Biochemist: The target is a DUF192 domain-containing protein from Pseudomonadota.

Target sequence: MKSLLASASLAILVMSYLPAASADMLVCDLHFSNGQSLKSVPVATTLPQMEKGLSQRKDIGPGMLFAWPQAELRTFWMRDTWVPLSIGFFDEAGKLFKIEDMQPNSDTHHESGLPARYALELAAGQYPIVGLRPGDFLSVGECKK

Starting minibinder sequence: MDSEEALKLLKRMLRARSQPPDEAKRILKKNFKKFSEEQKEQIKELMEEYGSEHMKKFWESLQ

Predicted starting complex, target first:
């Protein structure tokens, strides 16, 4: 009688619950006017997703895109964010207009200064590696849940 | 939105990694006359702990 194995899955139940909750975020390919692409970038679109961002992670993967329905002034900080990041701000048309380096665990407010429709967080130093500069355009490609 | 709902939303916005200053300013301005003195004290504390200099100055300008 192996009923113990079926009921054991209280622990299995808990494990299956945790992965499903973490998979709600959109994941999109990003294309840039310089010919480069970033694949499978998580996209924050809701207040809870934007509240968390890449905080409390040692591995930030491909980074994160923050996307809004319309451009407005944006403010970011690095409280409880352990990995050094750079942020790029993109206007309503998807034009990159500002890049800032951000230090881990800092309460410094990083302001877009102009209305931004997108903000893209990458690992510190990654913007020059992919060749992204102010004036380049972002196009959001195929998205999956 | 009543003033307690507005305060809860402001707390979330100001603690976030991505703080939406224009939306927060709209909420503050729309609800300013509805906030109690206790709620205004809570907003002062939020601004001191989490607010950018722009947000602090905006809040002061409503007083």
């Amino acid at each position: 009688m192996k009923s113990l194995l079926a009921s054991a899955s209280l622990a299995i139940l808990v494990m299956s619950y945790l992965p499903a909750a973490s998979a709600d975020m959109l994941v999109c390919d990003l294309h840039f006017s310089n010919g480069q692409s970033l694949k499978s970038v998580p996209v924050a679109t809701t207040l809870p997703q934007m509240e968390k961002g890449l905080s409390q992670r040692k591995d930030i993967g491909p980074g994160m895109l923050f996307a809004w329905p319309q451009a407005e002034l944006r403010t970011f900080w690095m409280r409880d964010t352990w990995v050094p990041l750079s942020i790029g701000f993109f206007d309503e048309a998807g034009k990159l207009f500002k890049i800032e380096d951000m230090q881990p665990n800092s309460d410094t407010h990083h302001e877009s200064g102009l209305p931004a429709r997108y903000a893209l967080e990458l690992a510190a130093g990654q913007y020059p590696i992919v060749g992204l500069r102010p004036g380049d355009f972002l196009s959001v490609g195929e998205c999956k849940k | 939105m009543d003033s307690e709902e507005a305060l809860k939303l402001l707390k979330r916005m100001l603690r976030a990694r991505s703080q939406p200053p224009d939306e927060a300013k709209r909420i503050l301005k729309k609800n300013f006359k509805k906030f109690s003195e206790e709620q205004k004290e809570q907003i002062k504390e939020l601004m001191e702990e989490y607010g950018s200099e722009h947000m602090k100055k905006f809040w002061e300008s409503l007083q």

All structures and binding effects here are computed rather than measured, with designs compared by a model's score for the interface.

What does the first step, Arg26Lys in the binder's second helix, do?

Structural biologist: It is inferior to the starting design by the score. Arg26 forms a salt bridge with target Glu72, while the lysine variant cannot be placed reliably on the target. The charge is conserved, so arginine's reach or broader charged tip may matter. The starting design remains the parent, on which the next replacement is made.

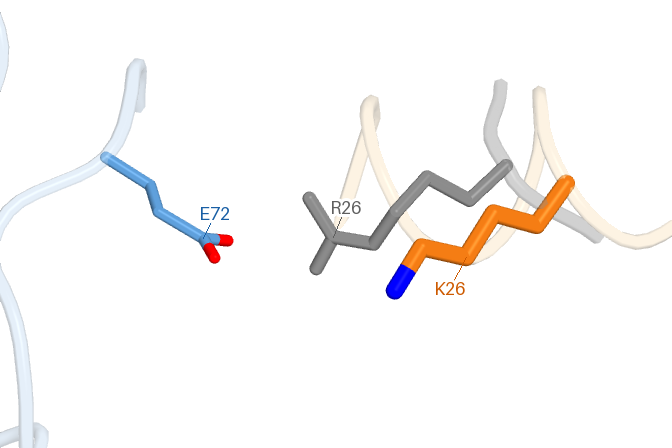
Arg26Lys is shown beside target Glu72, with the old side chain gray, the new one orange and target residues blue. The close-ups each come from a single predicted structure, whose polar contacts are dashed; a bond that most other predictions lack is treated as absent in the text.

Biochemist: What about Asp22His, in the same helix?

Structural biologist: That is expected to be a weaker binder than the parent. Asp22 lies against target Glu72, despite their like charges, and hydrogen-bonds to the backbone of target Leu73. Histidine still touches Glu72 but loses the bond, which may be worth more than relief from repulsion. Asp22 stays.

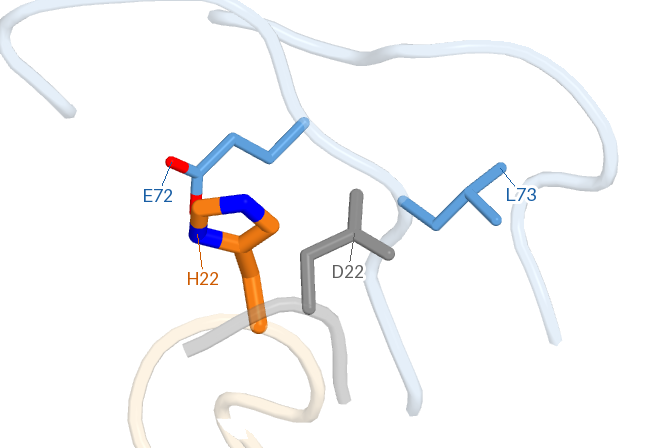
Asp22His is shown with target Glu72 and Leu73.

Biochemist: And Arg17Tyr with Ser18Ala, in the loop after the binder's first helix?

Structural biologist: The pair is far inferior by the score and is dropped. In the parent, Arg17 pairs its backbone with target Glu51 and Trp77, hydrogen-bonds to Thr81 and forms a salt bridge with Glu121. Binder Ser18 rests against target Phe66 and Phe76. The variant has no dependable bound structure, and this step cannot separate the two replacements.

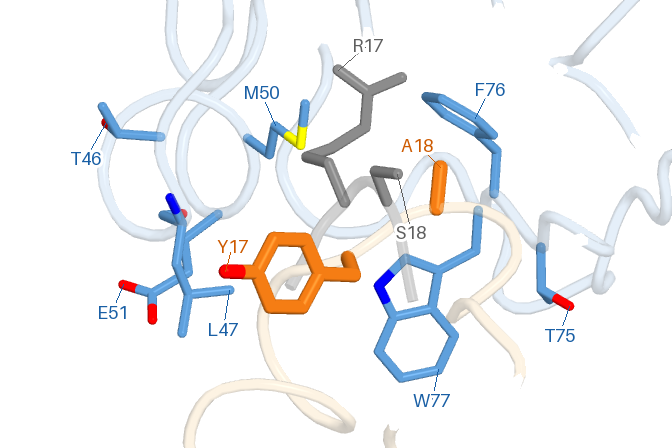
Arg17Tyr and Ser18Ala are laid onto the parent's pose near target Met50, Glu51, Phe76 and Trp77.

Biochemist: How does Arg17Asn fare alone?

Structural biologist: A much weaker binder is expected, so the parent stands. Asparagine is polar but short and neutral, and cannot reproduce the salt bridge to target Glu121. That is a plausible cause, although the variant's position on the target is uncertain.

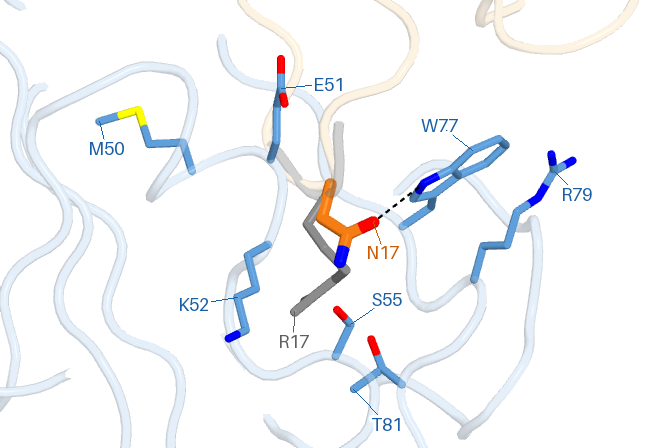
Arg17Asn is shown among target Glu51, Ser55, Trp77 and Thr81.

Biochemist: What happens with Glu49Ala, in the binder's third helix?

Structural biologist: It is about level with the parent by the score. Alanine gives up the salt bridge to target Arg79 but keeps the backbone hydrogen bond to that residue, suggesting that this charge pair adds little. The replacement is not carried forward.

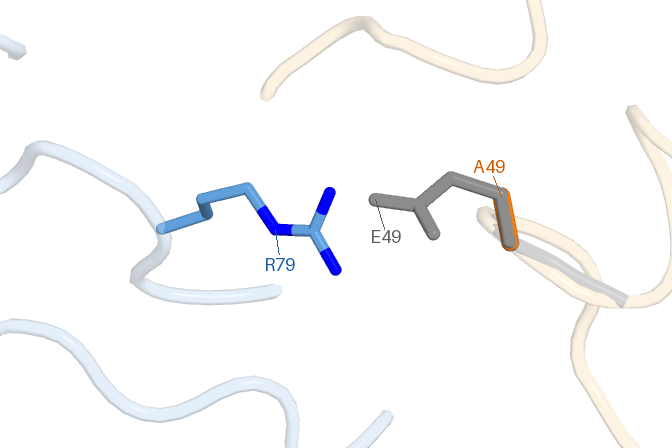
Glu49Ala is shown beside target Arg79.

Biochemist: And Leu14Phe with Arg15Pro, at the end of the binder's first helix?

Structural biologist: Predicted binding is essentially unchanged. Both positions only graze target Trp77, before and after, which may explain why such different side chains are tolerated. The parent is kept.

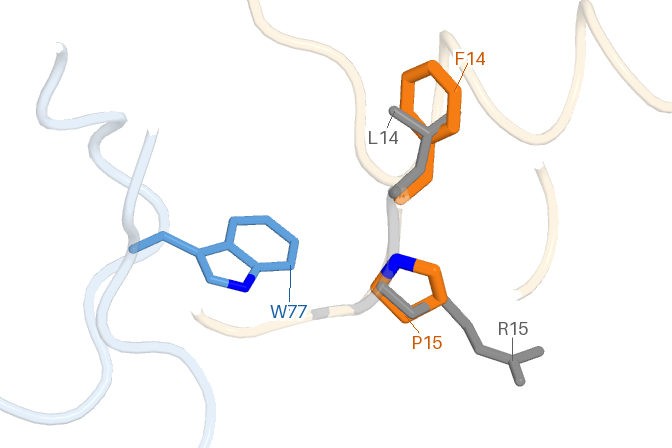
Leu14Phe and Arg15Pro are shown near target Trp77.

Biochemist: What comes of Arg12Gly in that helix, together with Ser18Asn in the loop?

Structural biologist: This variant is inferior by the score and is set aside. Arg12 lies against target Leu47 and Glu51 and forms a salt bridge with the latter, and glycine has no side chain for either job. Asparagine also needs more room than serine beside target Phe66 and Phe76. Either could contribute, but no trustworthy pose emerges to distinguish them.

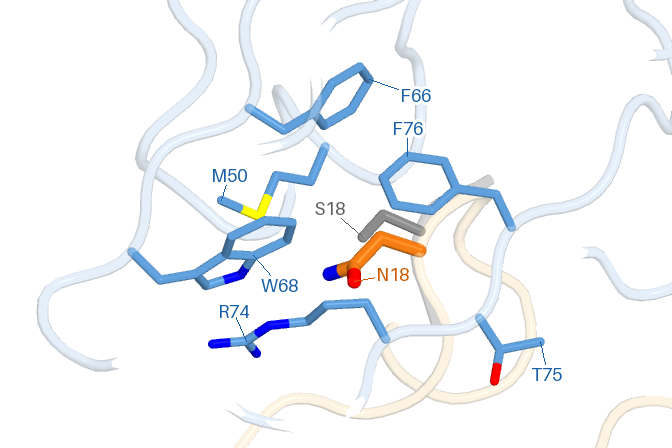
Ser18Asn is shown with target Met50, Phe66, Trp68 and Phe76.

Biochemist: What about Arg17Leu and Pro20Lys, both in the binder's loop?

Structural biologist: Together they are expected to give a far weaker binder, and neither is kept. The prediction settles on no clear arrangement. Leucine lacks the charge that pairs Arg17 with target Glu121. Pro20 has no persistent target contact, though replacing it could loosen the loop, so the blame cannot be assigned.

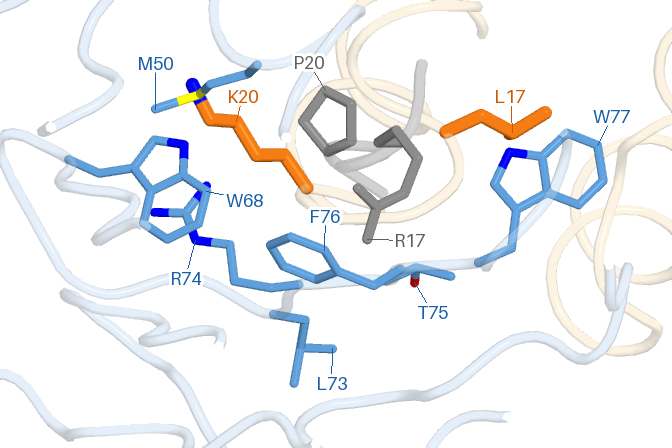
Arg17Leu and Pro20Lys are laid onto the parent's pose near target Met50, Thr75, Phe76 and Trp77.

Biochemist: How about Lys8Glu in the binder's first helix, with Ala16Met in the loop?

Structural biologist: By the score, that is inferior, and the parent stays. Position 8 makes no lasting target contact in either form. Ala16 touches target Glu51 and makes a backbone hydrogen bond to Trp77. Methionine adds contact with target Leu47 and Met50, but the Trp77 bond disappears, as does the backbone pairing of binder Arg17 with target Glu51. The extra bulk may shift the loop, though Lys8Glu could also play a part.

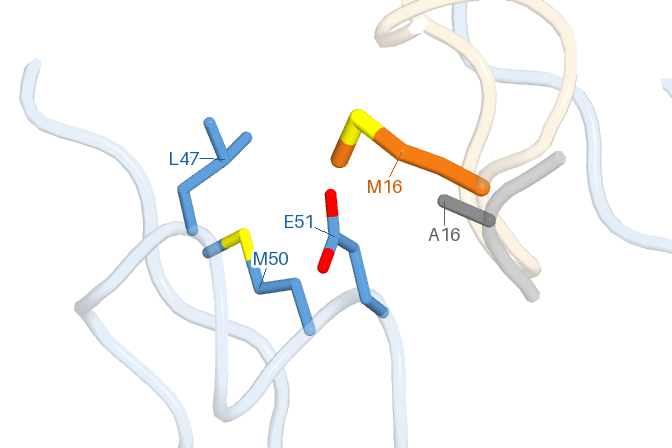
Ala16Met is shown with target Leu47, Met50 and Glu51.

Biochemist: What does Arg12Phe do in the first helix?

Structural biologist: It is far inferior by the score and is discarded. An aromatic ring could in principle cover target Leu47, but cannot replace arginine's salt bridge with Glu51. Without a reliable pose for the variant, that explanation remains an inference.

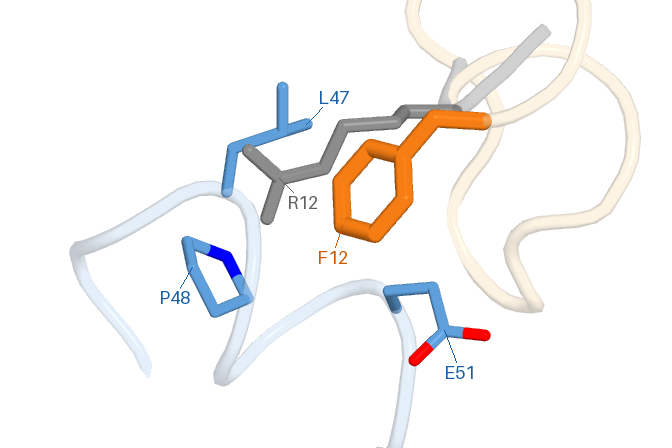
Arg12Phe is shown near target Leu47, Pro48 and Glu51.

Biochemist: And Arg17Ile, back in the loop?

Structural biologist: It is expected to be a weaker binder, so the parent is retained. Its binding geometry is unresolved. Like tyrosine, asparagine and leucine, isoleucine offers target Glu121 no positive partner, which points to charge as the shared missing feature.

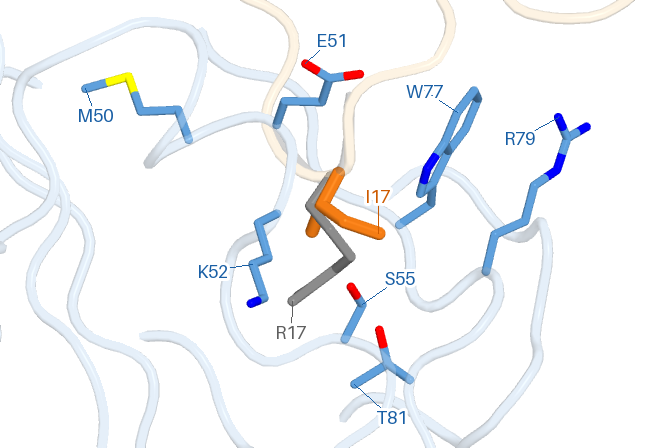
Arg17Ile is shown among target Glu51, Ser55, Trp77 and Thr81.

Biochemist: What about Ala16Arg, next door?

Structural biologist: This replacement is inferior by the score, and Ala16 stays. Arginine keeps the contact with target Glu51 and the backbone bond to Trp77, and also reaches Leu47. However, binder Arg17 again loses its backbone pairing with target Glu51. Both long side chains at position 16 seem to gain packing at the expense of the loop's fit.

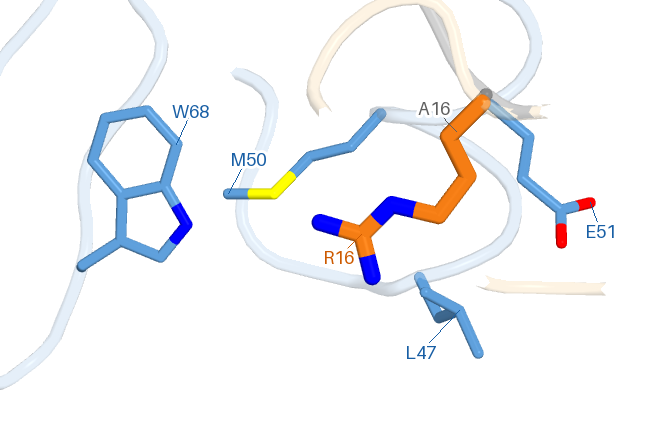
Ala16Arg is shown with target Leu47, Met50, Glu51 and Trp68.

Biochemist: How does Arg12Met compare with the parent?

Structural biologist: The expectation is a much weaker binder, and it is not adopted. Methionine is long and flexible like arginine, yet the variant finds no convincing placement. Alongside the glycine and phenylalanine variants, this suggests that position 12 needs to pair with target Glu51 as well as lie against Leu47.

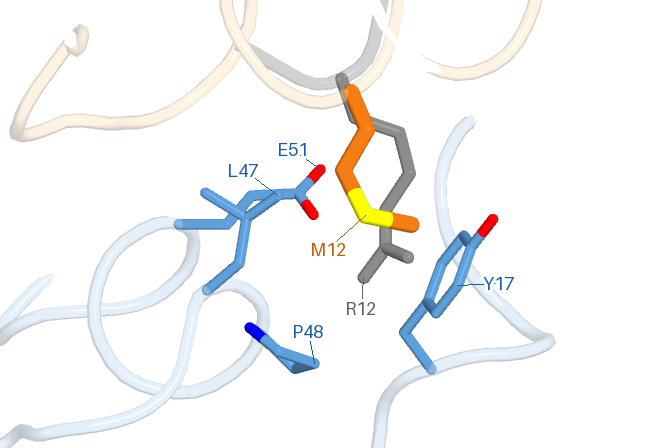
Arg12Met is shown near target Leu47, Pro48 and Glu51.

Biochemist: What about Glu49Leu in the binder's third helix, with Ser52Asn in the following loop?

Structural biologist: The combination is far inferior by the score, leaving the parent in place. Glu49 normally pairs with target Arg79, and Ser52 sits against target His109; the new contacts cannot be read with confidence. Since Glu49Ala is tolerated, the lost salt bridge alone seems an unlikely cause. Leucine's bulk, the asparagine or both could be responsible.

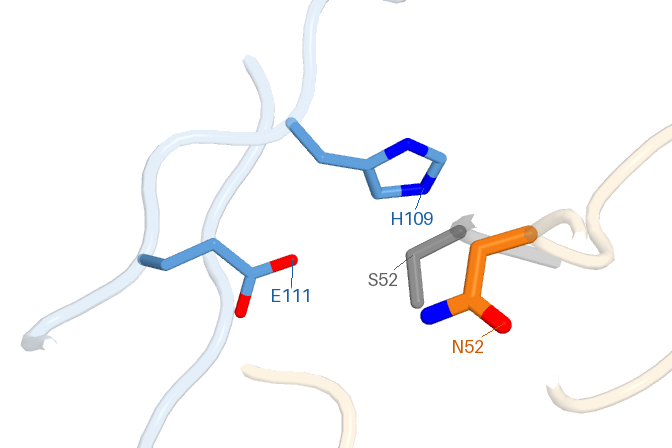
Ser52Asn is shown beside target His109 and Glu111.

Biochemist: And Pro21Asn, at the start of the binder's second helix?

Structural biologist: It is expected to bind about as well as the parent. Proline rests against target Leu73, Arg74 and Thr75, whereas asparagine hydrogen-bonds to Thr75. Binder Gln19 also loses its hydrogen bond to target His109. The gain and losses may roughly cancel, and Pro21 is kept.

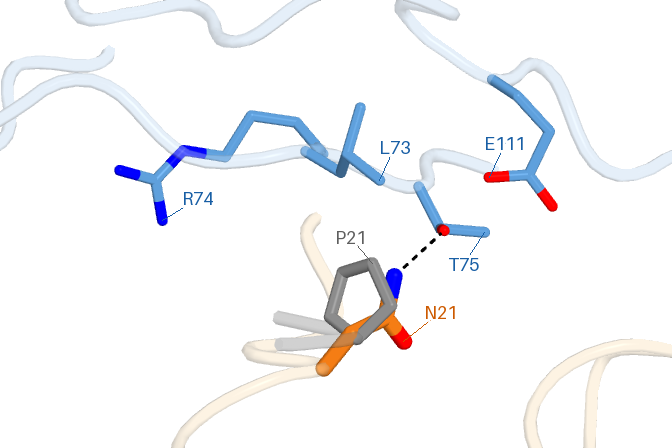
Pro21Asn is shown with target Leu73, Arg74 and Thr75.

Biochemist: What does the loop replacement Ser18Ala do alone?

Structural biologist: It is far superior by the score and becomes the new parent. Alanine keeps the backbone pairing with target Met50 and the contacts with Phe66 and Phe76, and now also nestles against Met50. Binder Arg17 gains contact with target Lys52, while binder Gln19 loses its bond to target His109. A methyl group probably suits these nonpolar surroundings better than serine's hydroxyl, which is costly to strip of water. The result also implicates Arg17Tyr in the earlier pair.

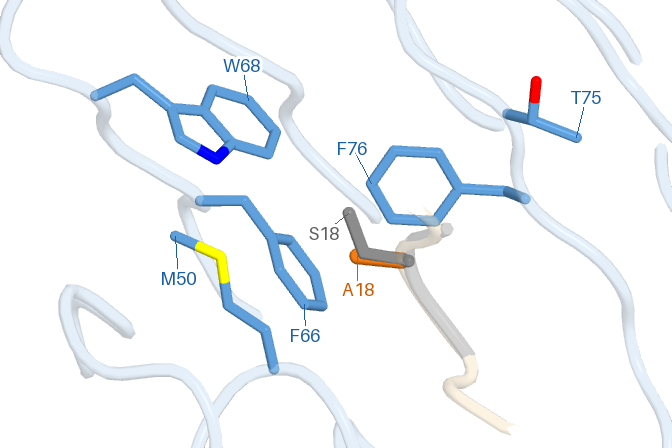
Ser18Ala is shown among target Met50, Phe66, Trp68 and Phe76.

Biochemist: On that parent, what do Arg17Lys and Gln19Lys do in the same loop?

Structural biologist: They are expected to make a stronger binder, and both join Ala18 in the parent. Lys17 preserves the salt bridge to target Glu121 and the backbone pairing with Glu51 and Trp77. It gives up arginine's contacts with target Lys52, Ser55 and Thr81, but touches Gly53 and adds backbone pairing with Met50. Lys19 keeps glutamine's backbone pairing and packing with target Thr75, and also lies against Trp77 and His109, perhaps helped by its longer carbon chain. Neither replacement can be credited separately.

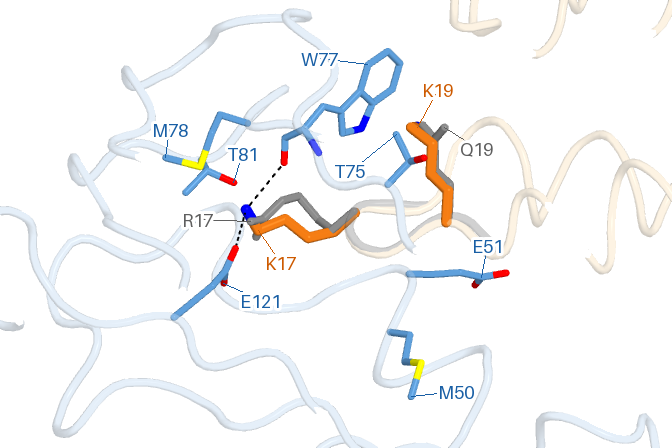
Arg17Lys and Gln19Lys are shown with target Met50, Glu51, Thr75, Trp77 and Glu121.

Biochemist: What about Asp22Glu in the binder's second helix, with Ser52Asn in the loop after the third?

Structural biologist: That pair is far inferior by the score, so neither is carried forward. Glu22 still touches target Glu72 and Leu73 but loses aspartate's hydrogen bond to the Leu73 backbone. Asn52 stays against target His109 and gains a hydrogen bond to target Glu111, while binder His54 loses its own bond to that residue. Asp22His also sacrifices the Leu73 bond, and Ser52Asn appears in another unfavorable pair, so both are suspects.

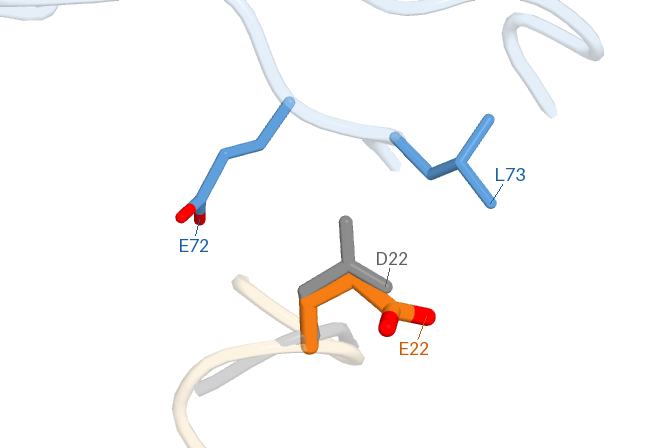
Asp22Glu is shown beside target Glu72 and Leu73.

Biochemist: Which design is best overall?

Structural biologist: The one carrying Arg17Lys, Ser18Ala and Gln19Lys. It is far superior to the starting design by the score, and its interface is predicted with confidence.

Final sequence: MDSEEALKLLKRMLRAKAKPPDEAKRILKKNFKKFSEEQKEQIKELMEEYGSEHMKKFWESLQ

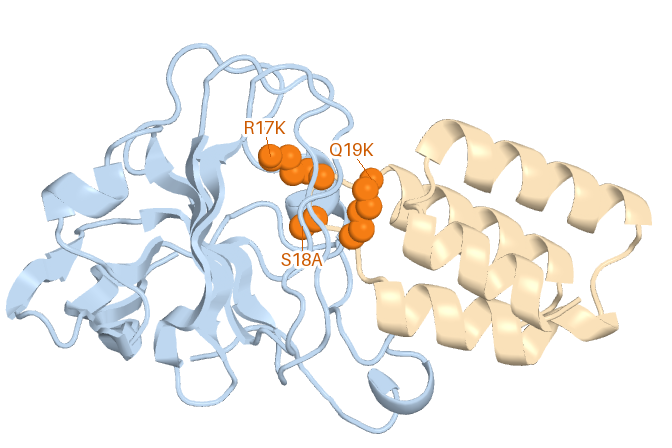
The whole final complex is shown with the target pale blue, the binder pale orange and the side chains that differ from the start as orange spheres.

Biochemist: So what does this target want from a binder?

Structural biologist: The predictions favor a loop at binder positions 16 to 19 whose backbone hydrogen-bonds to target Met50, Glu51, Thr75 and Trp77. They favor a small residue at 16, a long positive side chain at 17 to meet target Glu121, and alanine at 18 against target Met50, Phe66 and Phe76. Lysine at 19, lying against target Trp77 and His109, is favored in combination with Lys17.

Around that loop, they favor keeping binder Arg12 for target Leu47 and Glu51, binder Asp22 for the backbone of target Leu73, and binder Arg26 for target Glu72. Binder Tyr50 rests against target Trp77 and Arg79, and binder His54 bonds to target Glu111, though no replacement tests either. Binder positions 14, 15, 21 and 49 tolerate at least some change.

The predictions argue against neutral residues at 12 or 17, long side chains at 16, and replacements at 22 that lose the bond to the target's backbone. Asparagine at 52 deserves caution, although it is never tested alone. Added contacts appear to help little when they displace the loop's backbone pairing with the target.